A binder to this site on the tail assembly protein faces a chemically mixed surface. Acidic and basic side chains lie beside small nonpolar ones, spread over helices and loops, and any charge that the binder covers needs something to make up for the water it loses.

The target sequence is: MTAETDDKVVVRMEDLRRLGYCSGGVRAFFARRNMDYGAFLRDGIGEDELRATGDGMALAAIEEARNGRK

The starting binder is a nanobody (VHH) of 120 residues: QVQLQESGGGLVQPGGSLRLSCTASESITSLSYMGWYRQISGKERELVARIFISLDPPDYSDSVKGRFTITRDNTKNTVYLQMNSLKRGDTAVYYCNAELVRGGRIINIWGQGTQVTVSS

All structures and effects on binding described here are computed predictions, and none is a laboratory measurement. Residues are numbered sequentially along each chain, without an antibody numbering scheme.

At the outset, the binder's CDR1 loop hydrogen-bonds to target K8 and E49, CDR2 lies against R33, N34, D48, E49 and A52, and CDR3 meets K8, V10 and D43. Each candidate is made from the working design, the best so far, and compared with it.

S32H+N108K is predicted to be deleterious. Binder S32 in CDR1 hydrogen-bonds to target E49, while N108 in CDR3 has no stable contact. The candidate cannot be placed reliably on the target, so its contacts are unknown. A histidine ring may fit poorly where a small hydroxyl serves, although either replacement could be responsible.

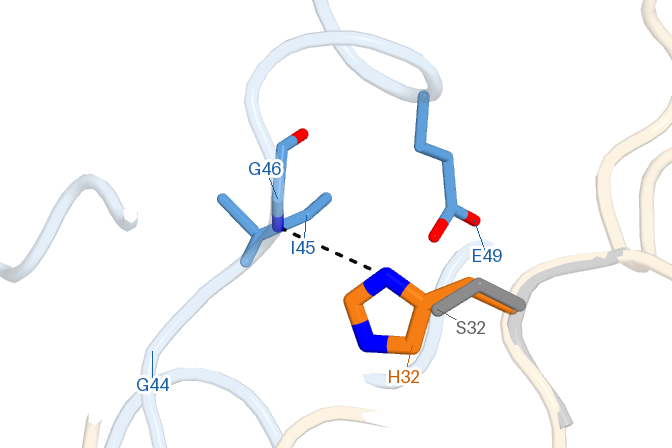
Binder S32H is shown near target G44, I45, G46 and E49, with the old side chain gray, the new one orange and target residues blue. Here and below, any dashes link polar atoms that lie close in one sampled model; the discussion ignores those that don't recur across predictions.

For I53E+I106S, the prediction is deleterious, with no dependable bound structure. Binder I53 in CDR2 grazes target E49, and I106 in CDR3 rests against target K8 and V10. Glutamate could bring like charges together, while serine gives up most of a nonpolar contact surface.

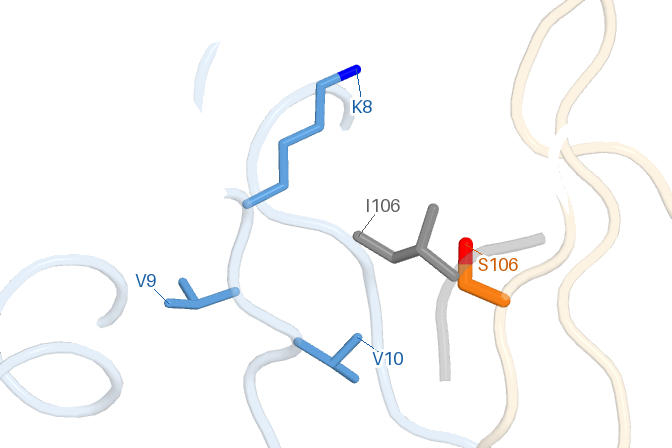
Binder I106S, overlaid on the earlier pose, is shown with target K8, V9 and V10.

G103T+G104Y is predicted to be beneficial and becomes the working design. Both CDR3 positions keep their backbone hydrogen bonds to target D43. The new Y104 also lies against target V10, R12, R42, D43 and G44 and hydrogen-bonds to the backbone of L41, while binder V101 loses contact with D43. A ring covering surface that glycine leaves bare is a plausible explanation, but neither replacement is tested alone.

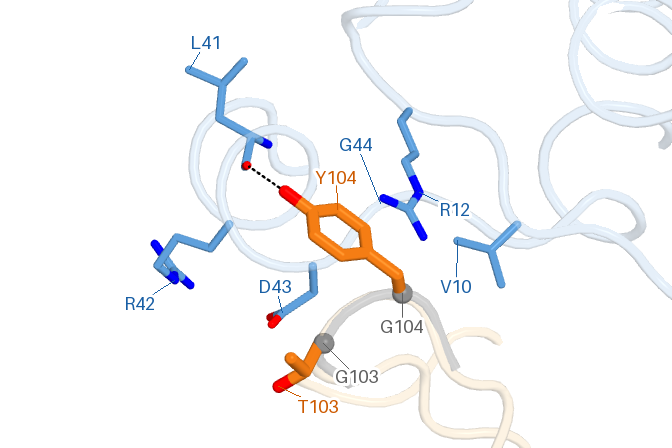
Binder G103T+G104Y is shown with target V10, R12, L41, R42, D43 and G44.

V101Q+I106E is predicted to be strongly deleterious. Both original CDR3 side chains touch target V10, and the candidate has no trustworthy pose. Glutamate might seem a good partner for nearby target K8, but polar groups are probably poor company for valine and the hydrocarbon stem of lysine.

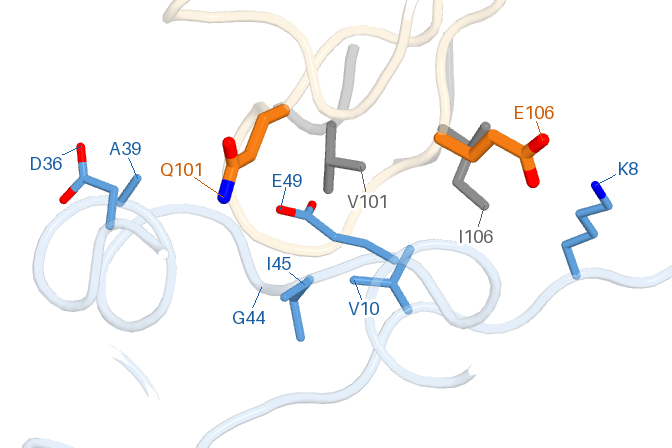
Binder V101Q+I106E, overlaid on the earlier pose, is shown with target residues including K8, V10, G44 and I45.

With D56S+V101Y, the expected effect is strongly deleterious, and the binding geometry is uncertain. Binder D56 in CDR2 forms a salt bridge with target R33 and contacts A52 and T53. Serine removes that charge, while tyrosine may be too large for the place of binder V101 beside target V10.

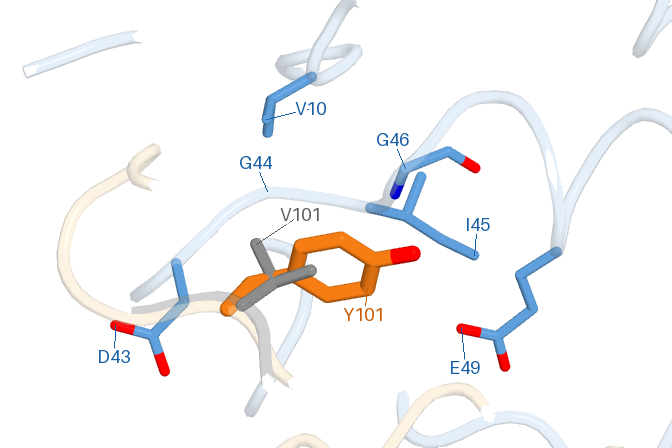
Binder V101Y is shown with target V10, D43, G44, I45, G46 and E49.

F52L, on its own, is predicted to be strongly deleterious. The phenylalanine in CDR2 sits against target E49 and A52 on a helix, and no reliable complex emerges with leucine. Since both side chains are hydrophobic, the size or flatness of the ring seems to matter.

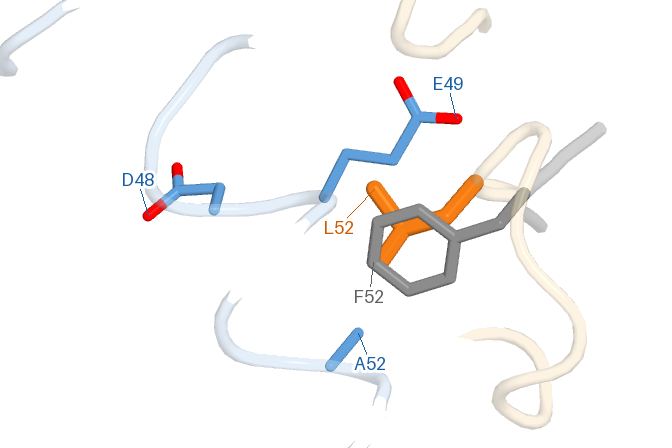
Binder F52L is shown with target D48, E49 and A52.

F52L+S54V also comes out as strongly deleterious in the prediction, again without a settled pose. Binder S54 in CDR2 contacts target M35, for which valine is a reasonable nonpolar partner. It does not rescue the loss of the ring, however, and its own effect remains unknown.

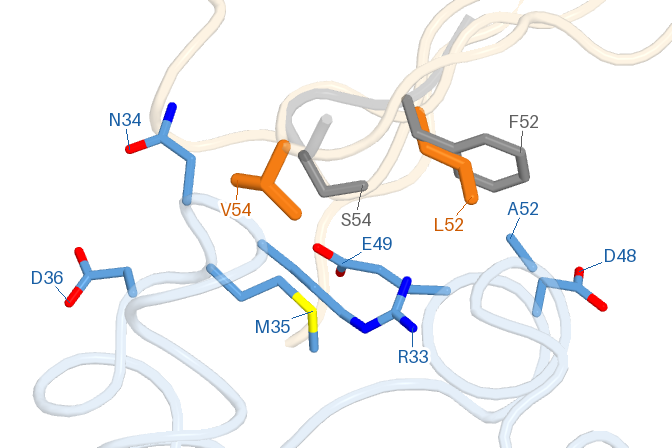
Binder F52L+S54V, overlaid on the earlier pose, is shown with target residues including M35, D48, E49 and A52.

I106V is predicted to be strongly deleterious. Valine is only one carbon smaller than the isoleucine that meets target K8 and V10, yet the binder can no longer be positioned with confidence. This suggests that the contact depends on a close match of shape as well as nonpolar character.

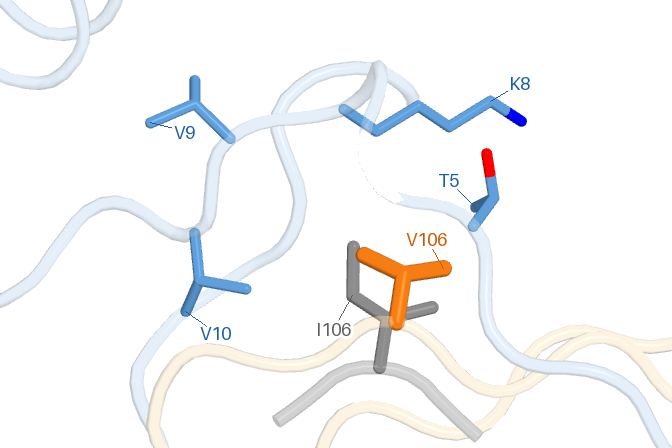
Binder I106V is shown with target T5, K8, V9 and V10.

Y33V+I106W has a deleterious predicted effect. In the working design, Y33 of CDR1 leans on target D48, whereas valine only brushes D48 and E49. Binder W106 keeps target K8 but trades V10 for D6. Elsewhere, binder Y104 loses target V10 and F52 loses E49, although binder E99 and V101 gain contacts with D48 and D43, respectively. The bulky indole may be disturbing the fit around V10, but the valine could share the blame.

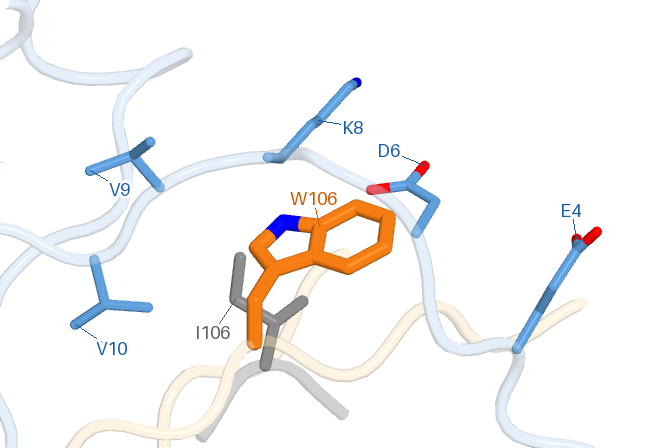
Binder I106W is shown with target E4, D6, K8, V9 and V10.

I53L+L55R is expected to be strongly deleterious and yields no credible pose. Binder I53 makes only glancing contacts, but L55, also in CDR2, lies against target R33 and N34 and shares a backbone hydrogen bond with R33. Arginine there could put one positive charge against another.

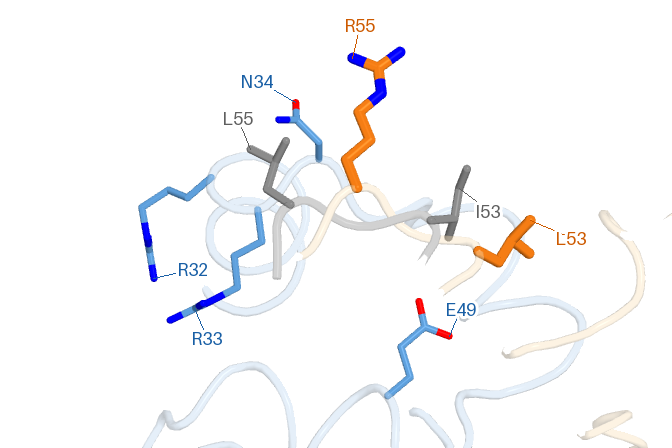
Binder I53L+L55R is shown with target R32, R33, N34 and E49.

The prediction for S54F+Y104R is deleterious. Binder F54 loses the serine's contact with target M35 and only skims R33, N34 and E49. Binder R104 keeps the backbone hydrogen bond to target D43, and V101 regains contact with D43. However, most of the tyrosine's contacts vanish and the arginine lies against target R12, where repulsion probably adds to the cost.

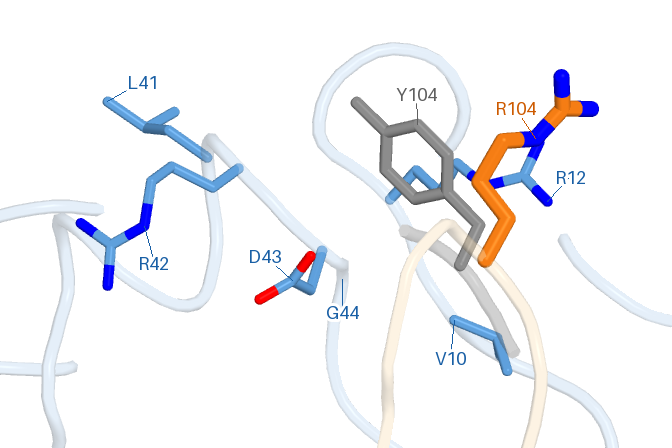
Binder Y104R is shown with target V10, R12, L41, R42, D43 and G44.

R105M is predicted to be strongly deleterious, leaving the pose undetermined. This CDR3 arginine hardly reaches target V10, so its contacts do not explain the result. It might support the loop's shape or complement the target's acidic groups from a distance.

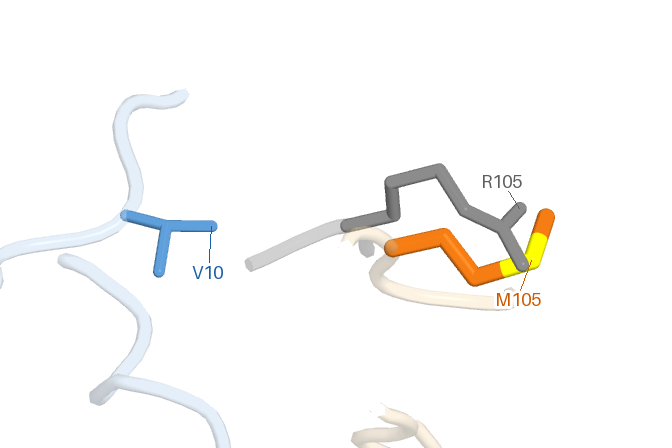
Binder R105M, overlaid on the earlier pose, is shown with target V10.

For D56P+R105Y, the computed effect is strongly deleterious, with no reliable structure to inspect. Proline removes the binder's salt bridge to target R33 and constrains the CDR2 backbone. The candidate also gives up R105, whose replacement by methionine is costly on its own, so the salt bridge need not be the cause.

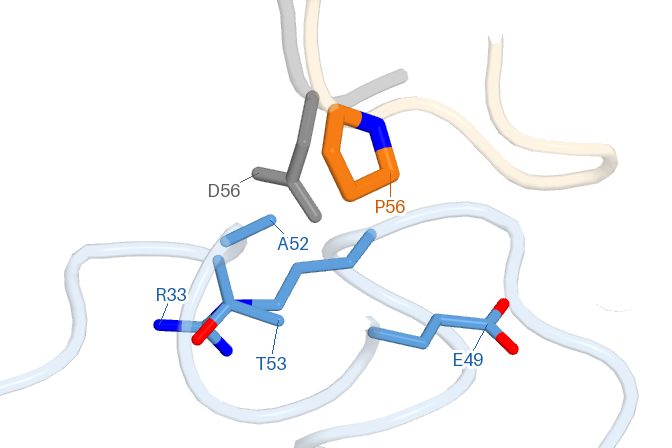
Binder D56P is shown with target R33, E49, A52 and T53.

R50L+Y104K is predicted to be strongly deleterious, and its placement is unresolved. Binder R50 in CDR2 forms a salt bridge with target D48, despite lying near the positive K8, and leucine cannot preserve that pairing. Lysine at 104 also exchanges the broad ring for a positive charge near target R12. Both changes may contribute.

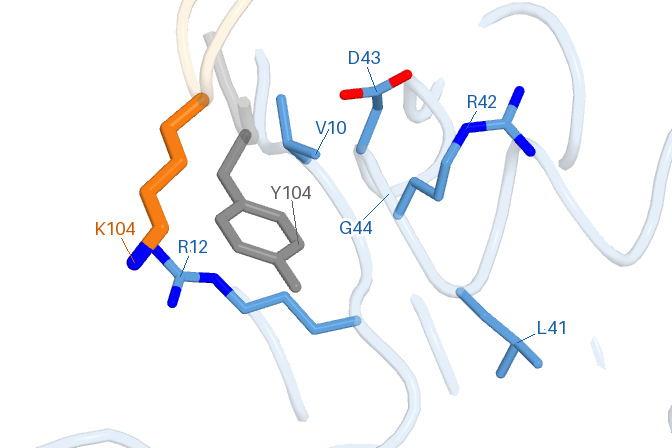
Binder Y104K, overlaid on the earlier pose, is shown with target V10, R12, L41, R42, D43 and G44.

Y33F is predicted to be beneficial and joins the working design. Removing the hydroxyl keeps the binder's aromatic ring but reduces its contact with target D48 to a light touch. No new contact explains the gain, though the acid may now be less crowded or better hydrated.

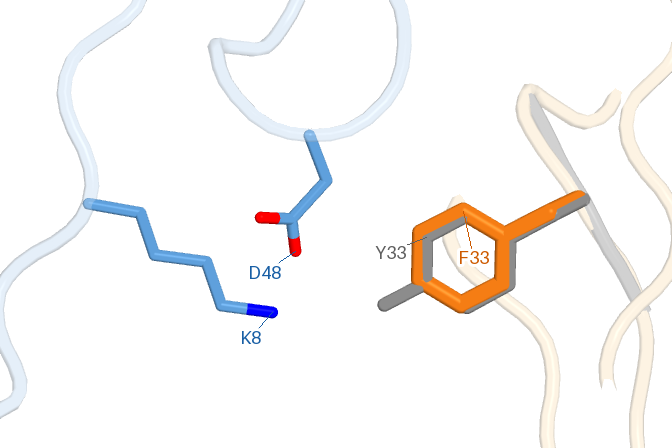
Binder Y33F is shown with target K8 and D48.

R50Y+I53S is modelled as strongly deleterious, without a convincing bound arrangement. Tyrosine cannot supply the charge that pairs with target D48, and serine shortens a binder side chain that only grazes target N34 and E49. Both candidates lacking R50 fare badly, which points to its salt bridge, although each carries a second replacement.

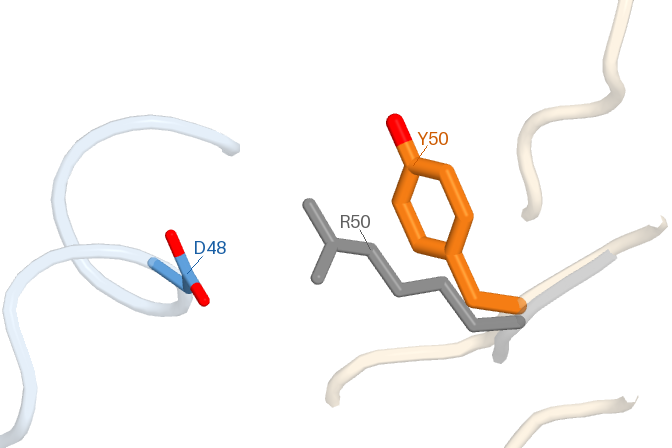
Binder R50Y, overlaid on the earlier pose, is shown with target D48.

S54N+P57V is predicted to be strongly beneficial and is carried forward. Neither new CDR2 residue does much directly: N54 leaves target M35 and lightly touches R33 and N34, while V57, like the proline, has no lasting contact. Around them, binder L55 gains target M35, F52 gains D48, and S32 settles against E49. Binder L55 loses its contact with target N34 and its backbone hydrogen bond to R33, and D56 loses its salt bridge to R33. The loop may be reseating into a better overall fit, but the credit cannot be divided between the replacements.

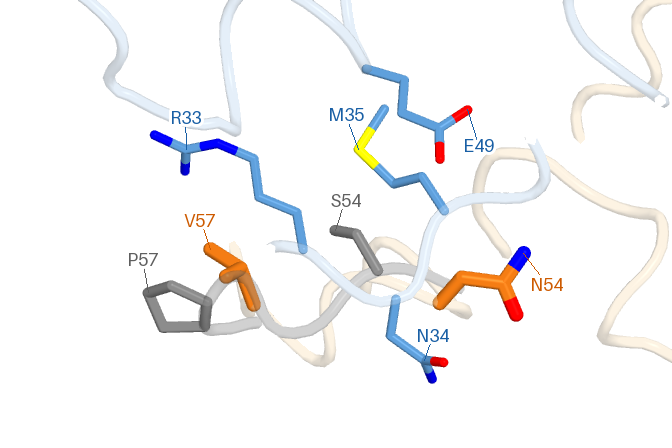
Binder S54N+P57V is shown with target R33, N34, M35 and E49.

The best design overall carries Y33F+S54N+P57V+G103T+G104Y. It is predicted to be far better than the start, with a confidently modelled interface.

Its sequence is: QVQLQESGGGLVQPGGSLRLSCTASESITSLSFMGWYRQISGKERELVARIFINLDVPDYSDSVKGRFTITRDNTKNTVYLQMNSLKRGDTAVYYCNAELVRTYRIINIWGQGTQVTVSS

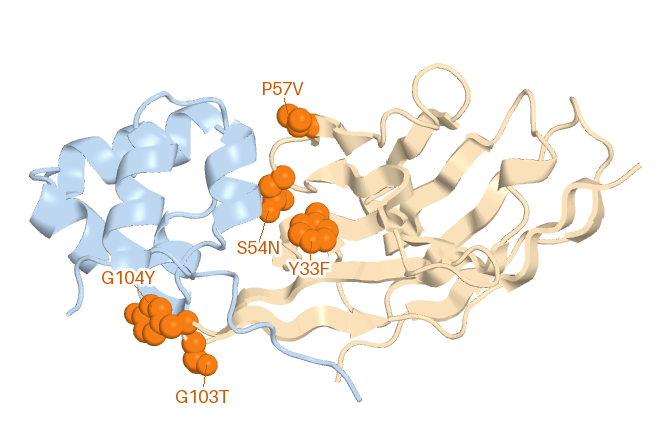
The whole final complex is shown with the target pale blue, the binder pale orange and the side chains that differ from the start as orange spheres.

Against the target's V10 and D43 region, the predictions favor a CDR3 that keeps its backbone hydrogen bonds at 103 and 104, with threonine and a broadly contacting tyrosine there. They favor isoleucine at 106, arginine at 105 and, less certainly, a compact nonpolar valine at 101. Against the helix bearing target D48, E49 and A52, they favor the ring of binder F52 and probably the positive charge of R50 and the small hydroxyl of S32. Binder L55 supplies nonpolar contact with target M35, A52 and T53, while F33 and the N54 and V57 pair help with little direct contact.

The predictions argue against shrinking binder F52 or I106, even conservatively. Evidence from paired replacements also discourages polar or bulky side chains at 101 and 106, and positive charges at 55 and 104, where the binder approaches the target's arginines.